Reshaping a nanobody against a C2 domain

The target is the C2 domain of human C2 calcium-dependent domain-containing protein 4C. Its site is mostly beta strands, with hydrophobic side chains beside charged ones.

Target sequence: PRGSVRLLAEYEAGQARLRVHLLAAEGLYDRLCDARSINCCVGLCLVPGKLQKQRSTIVKNSRRPVFNEDFFFDGLGPASVRKLALRIKVVNKGSSLKRDTLLGEKELPLTSLLPFL

Starting nanobody: DVQLVESGGGLVQPGGSLRLSCAASGFTVSDAFMGWFRQAPGKEREFIGAIWGSGGNTYYAVSEKGRFTISRDNSKNTLYLQMNSLRPEDTAVYYCAAETENKFVIVLENLAYWGQGTLVTVSS

This is the structural model for those sequences.
């Protein structure tokens, strides 16, 4: 079974900004992995250009991390919405002796996030 | 053809309970990511919760505070929403929705299939 990240997205036209609410992730960690090794973090940016890069808090010790965090991307007119994509990158943060582990990555056109524009 | 048909809405008194049904066809409910949403008059559509996987994993929006329960009956290929301790602000059209393909990112407002909705009115 492949894991997923769940989010809500809203374009606030009067403020020319995108709101992304990151809810939770599921299925990104093996059921047998030691939960104490879990340090889940989600990075978000606009592409192309890696603009307005932001990241979630690190959620530790859970195979089903819950974030409930808002991210805002400013300065987005209608033309930008049609041209840009959101990159979602999920990692397990490493320690001083281990590198970060990529758990998944996807780029979604803003038009696919906002079906009612 | 995928179809989702909600039923069970109606008028209920504050403090009451109601169970909504979502009859699915064209796919097996246990194979999909499914959710409940609602839209009150003049408001944006609000996510309530979701269920997925063969084990019936659930996730609920924090705003529900444990009043709502999502379940499935696989023999009837039907999704349920049990709503307890209903309040006037729960008045809305309730929708079920489904994503039938595996995706790394699930955008809750952009699930592939949606029902037509069933109206719940909570009023004294």
């Amino acid at each position: 079974p492949r894991g997923s990240v769940r989010l809500l997205a809203e374009y606030e036209a009067g403020q020319a900004r995108l709101r992304v609410h990151l809810l939770a992730a599921e299925g990104l960690y093996d059921r047998l992995c030691d939960a104490r090794s879990i340090n889940c973090c989600v990075g978000l940016c606009l592409v192309p250009g890696k603009l307005q890069k932001q990241r979630s808090t690190i959620v530790k010790n859970s195979r089903r991390p819950v974030f409930n965090e808002d991210f805002f991307f400013d300065g987005l007119g209608p033309a930008s919405v049609r041209k840009l994509a959101l990159r979602i990158k999920v990692v397990n943060k490493g320690s001083s002796l281990k590198r970060d582990t990529l758990l998944g990555e996807k780029e979604l056109p803003l038009t696919s996030l906002l079906p009612f524009l | 053809d995928v179809q989702l048909v909600e039923s069970g809405g109606g008028l209920v008194q504050p403090g009451g309970s109601l169970r909504l049904s979502c009859a699915a066809s064209g796919f097996t409910v246990s194979d999909a990511f499914m959710g409940w949403f609602r839209q009150a008059p003049g408001k944006e559509r609000e996510f309530i919760g979701a269920i997925w996987g063969s084990g019936g994993n659930t996730y609920y929006a924090v705003s529900e505070k444990g009043r709502f329960t999502i379940s499935r009956d696989n023999s009837k290929n039907t999704l349920y929403l049990q709503m307890n301790s209903l309040r006037p602000e729960d008045t809305a059209v309730y929708y079920c929705a489904a994503e039938t393909e595996n995706k790394f990112v699930i955008v809750l407002e952009n699930l592939a299939y949606w029902g037509q909705g069933t109206l719940v009115t909570v009023s004294s």

Numbering is sequential along each chain. The binder's CDR3 loop pairs with a target strand through backbone hydrogen bonds to V5 and L7. Every structure and binding outcome here comes from prediction, not measurement. Each step makes one change to the baseline, the best design so far.

We begin with E109D in CDR3, where glutamate touches target L8 and hydrogen-bonds to the A9 backbone. This variant is predicted to bind much like the baseline. The shorter aspartate only grazes both, suggesting those contacts contribute little.

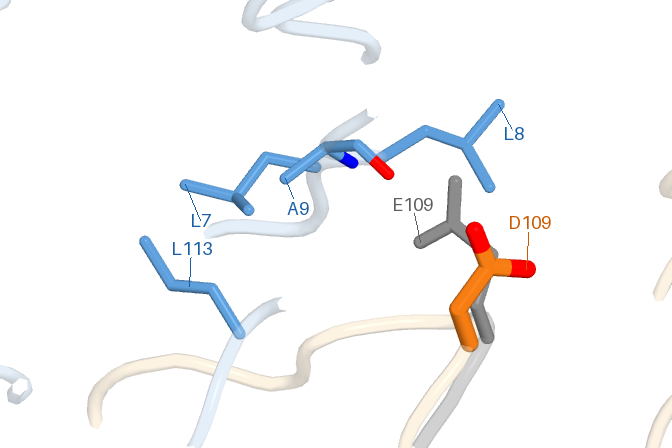
E109D near target L8 and A9, with the old side chain gray, the new one orange and target residues blue. The close-ups each come from a single predicted structure, whose polar contacts are dashed; the discussion ignores those that don't recur across predictions.

E109R reverses the charge of the same glutamate. Should the binder carry it, predicted affinity holds steady. Arginine keeps the contact with target L8 but forms no salt bridge, and E109 stays.

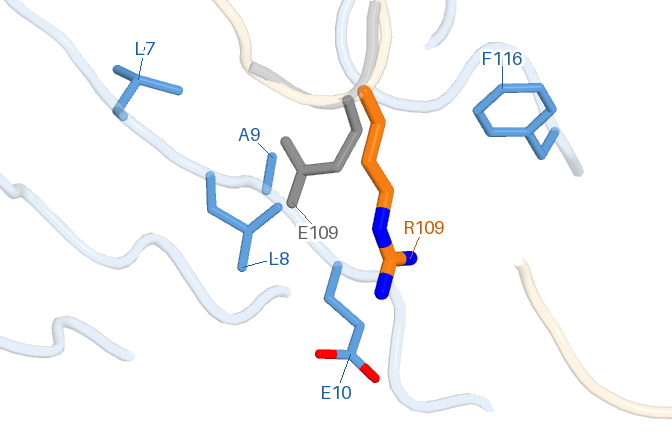
E109R near target L8, A9 and E10.

In CDR2, W52S replaces a tryptophan lying against target R6 and E26. In a word, the prediction is better. Serine hydrogen-bonds to E26, as does binder Y59, which gives up its bond to target N68. Binder N57 now reaches target R64. Removing bulk may let the loop settle against this polar patch, and S52 joins the baseline.

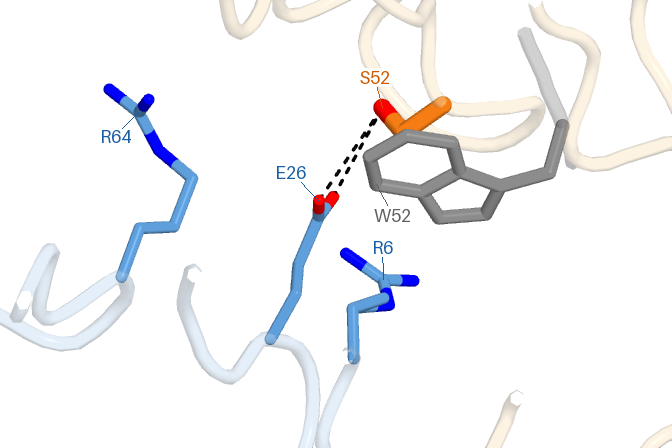
W52S near target R6, E26 and R64.

E109V replaces a glutamate that now only brushes target L8 and F116. The change leaves predicted binding about as it is. Valine rests on target P115, apparently too small a gain to matter.

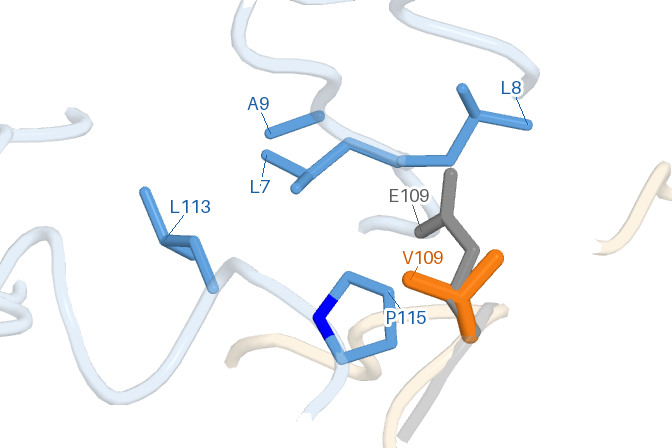
E109V near target L8 and P115.

E109R swaps out that same loosely engaged glutamate, this time alongside S52. The binder is expected to bind more tightly. Arginine touches target P115 and forms a salt bridge with target E10, which it did not do earlier. A change's value can evidently depend on the rest of the binder. R109 is carried forward.

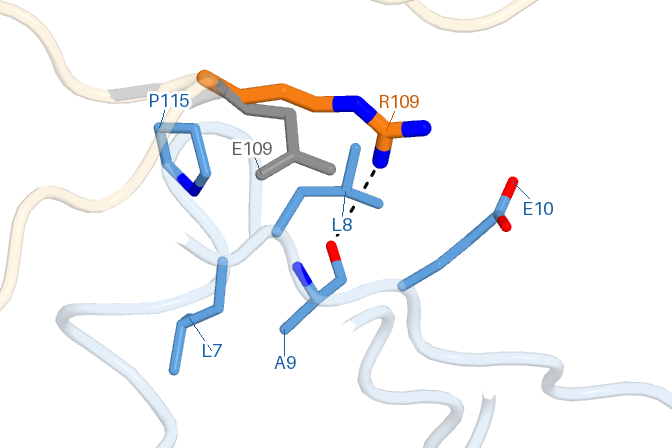
E109R near target E10 and P115.

K103P alters a CDR3 lysine that skims target G3 and S4. There is reason to expect neither stronger nor weaker binding. Proline skims the same pair, so this side chain probably matters little.

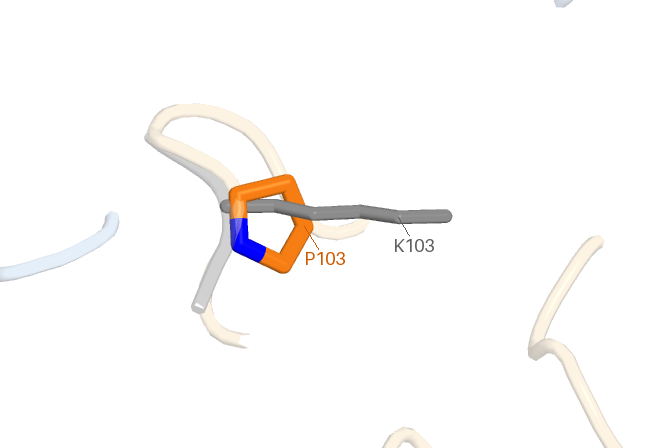
K103P, with no target residue close enough to draw.

L108E changes a CDR3 leucine that sits against target L7 and L8 and bonds to the L7 backbone. This variant is predicted to bind far more loosely. Glutamate keeps the backbone bond but shifts to target R6 and L23. The likely cost is putting a charge where a hydrophobic side chain fitted.

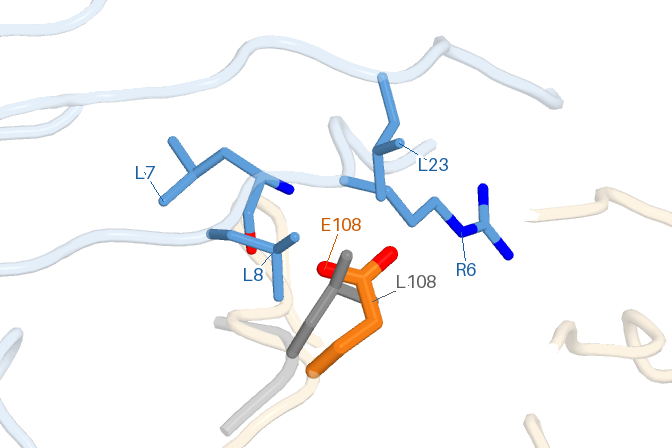
L108E near target R6, L7, L8 and L23.

F104L replaces a CDR3 ring nestled among target L28, V90, G104, E105 and K106. With this change, predicted affinity falls. Leucine retains G104, E105 and the backbone bond to target V5, but seems too small to reach hydrophobic L28 and V90.

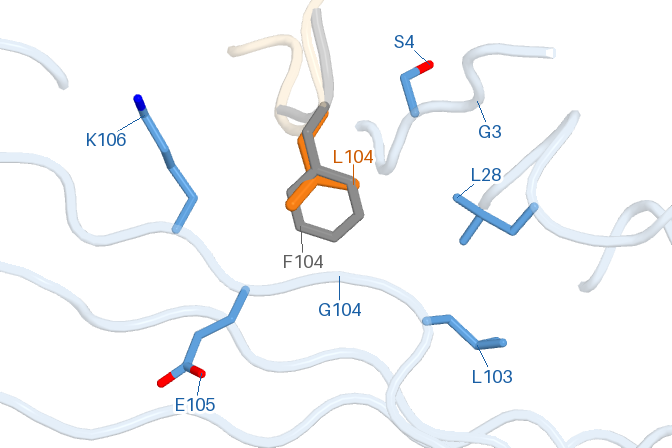
F104L near target L28, G104, E105 and K106.

V107M lengthens a CDR3 side chain touching target L7 and L113. The computed verdict is worse. Methionine adds contacts with the target's L8, A9 and L108, so lost packing at this position is not the explanation. It may crowd a space that suits compact valine.

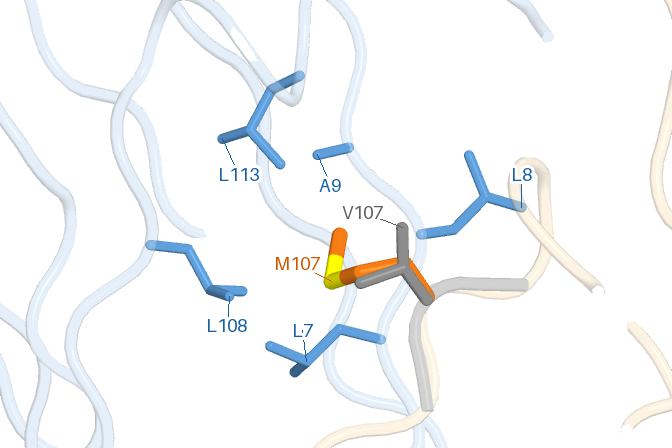
V107M near target L7, L108 and L113.

V105A trims a CDR3 valine tucked among target V5, L7, I88, K106 and L108. The change greatly weakens predicted binding. Alanine hardly reaches these residues, probably leaving a hydrophobic pocket unfilled.

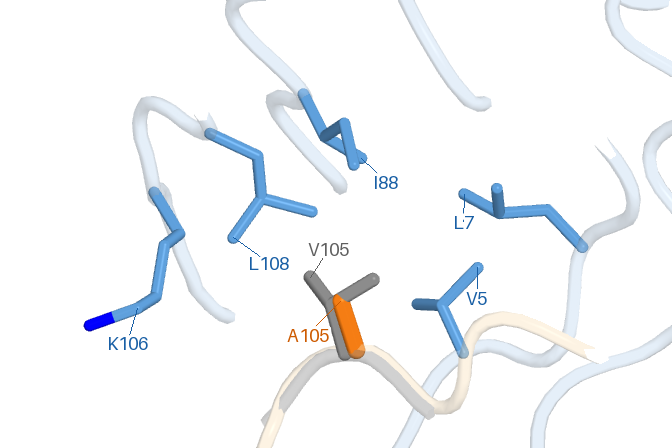
V105A near target V5, L7, I88 and L108.

I106L changes a CDR3 residue that lies on target S4 and R6 and pairs with the V5 and L7 backbone. The binder is expected to bind about as tightly. Leucine preserves all these contacts, so the exact branching appears unimportant.

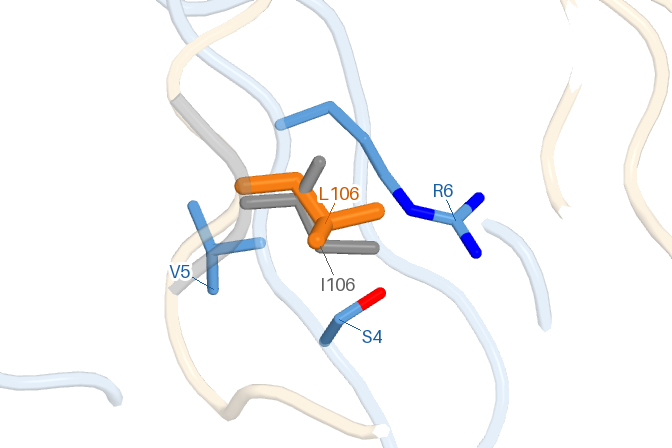
I106L near target S4, V5 and R6.

N102S shortens a CDR3 asparagine that just grazes target R2. We can expect binding to be about the same. Serine makes no lasting contact, consistent with a position on the fringe of the interface.

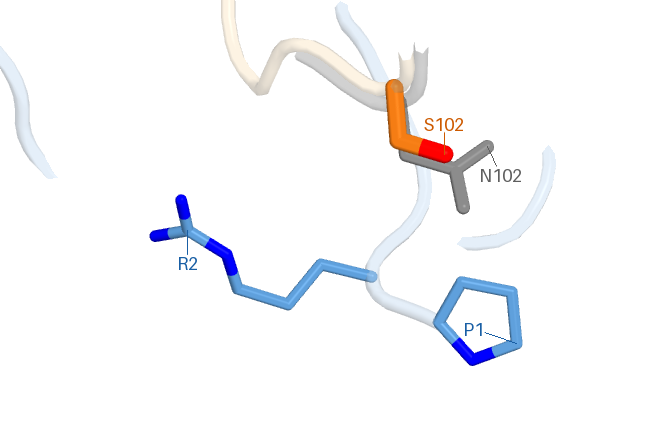
N102S near target P1 and R2.

I106Q puts a polar side chain in place of the isoleucine lying on target S4 and R6. This variant is predicted to bind more tightly. Glutamine keeps the backbone pairing and hydrogen-bonds to R6, while binder K103 gains a backbone hydrogen bond to target S4. This polar face of the strand seems to tolerate hydrocarbon but prefer an amide. Q106 enters the baseline.

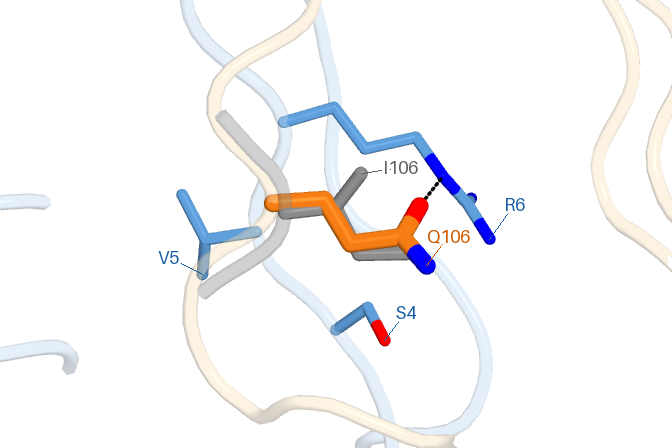
I106Q near target S4, V5 and R6.

G53W adds a large ring at a CDR2 glycine with no stable target contact. Should the binder carry it, modelled affinity drops. Tryptophan reaches target R2, but binder N57 loses a hydrogen bond to target E26, and binder R109 loses its salt bridge. The bulk may nudge the binder out of position.

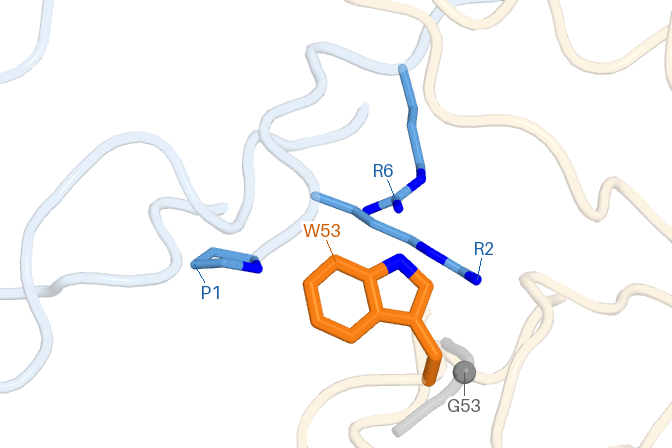
G53W near target P1, R2 and R6.

F104Y adds a hydroxyl to the ring held among target P1, V5, L28, V90 and G104 to K106. In a word, the prediction is neutral. Tyrosine keeps L28 and trades packing with V5, V90 and K106 for target R2 and G3. Given the leucine result, a large aromatic side chain seems to be what counts.

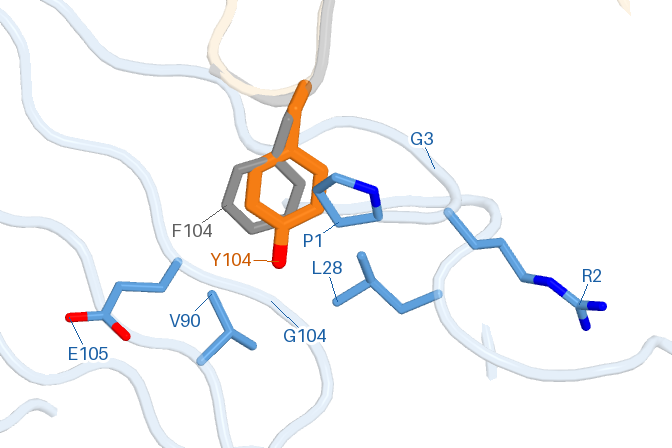
F104Y near target R2, G3, L28 and V90.

R109N removes the arginine that pairs with target E10 and bonds to the A9 backbone, close to the target's positive R19. Predicted binding is left much as it is. Asparagine keeps the A9 bond and touches target L8. Relief from charge repulsion may offset the lost salt bridge. R109 stays.

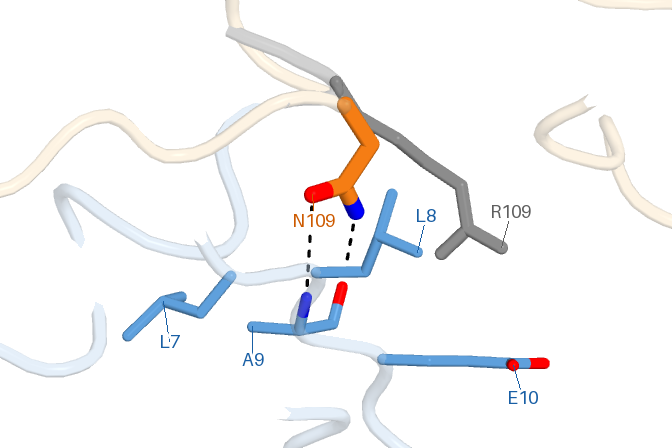
R109N near target L8, A9 and E10.

L108W enlarges the binder leucine now resting on target R6, L7 and L8. The binder is expected to bind much less tightly. Tryptophan keeps the backbone bond but trades packing with L7 for target L23, and binder S52, K103 and Q106 all lose hydrogen bonds. The ring is probably too big for the surrounding interface to stay seated.

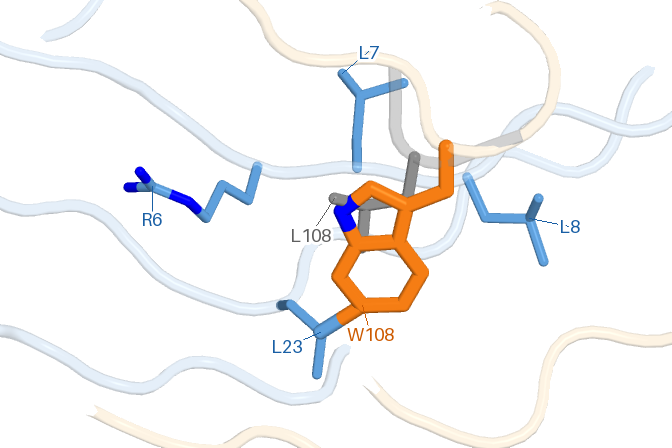
L108W near target R6, L7, L8 and L23.

Y59M replaces a CDR2 tyrosine that covers target L23, A24 and V66 and hydrogen-bonds to E26. There is reason to expect little difference in binding. Methionine touches target R6 and L23, while several contacts disappear, including binder R109's salt bridge. The contacts do not explain why this costs so little.

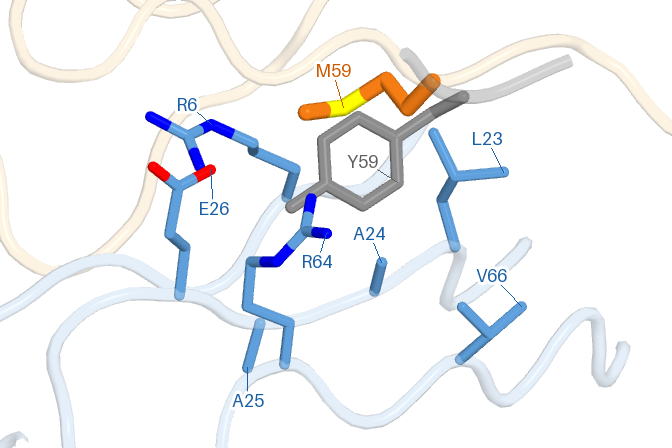
Y59M near target R6, L23, E26 and V66.

The best design carries W52S, I106Q and E109R. It is predicted to bind far better than the start, with a confidently modelled interface.

Final sequence: DVQLVESGGGLVQPGGSLRLSCAASGFTVSDAFMGWFRQAPGKEREFIGAISGSGGNTYYAVSEKGRFTISRDNSKNTLYLQMNSLRPEDTAVYYCAAETENKFVQVLRNLAYWGQGTLVTVSS

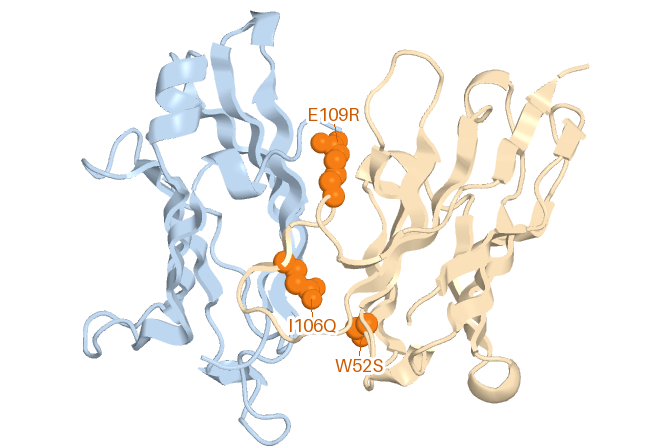
The final complex, with the target pale blue, the binder pale orange and side chains that differ from the start as orange spheres.

The predictions favor a CDR3 that pairs its backbone with target V5 and L7 and anchors itself with well-fitted hydrophobic side chains. On the binder, that means an aromatic ring at 104, valines at 105 and 107, and leucine at 108.

Around that core, they favor polar partners for the target's charges: a small serine at binder position 52 for target E26, and glutamine at 106 for target R6. With S52 present, arginine at 109 suits target E10, though asparagine does about as well. Binder positions 59, 102 and 103 tolerate the replacements tried. The changes to avoid are, above all, shrinking 105 or putting a negative charge or large ring at 108, followed by losing the ring at 104, lengthening 107 or adding bulk at 53.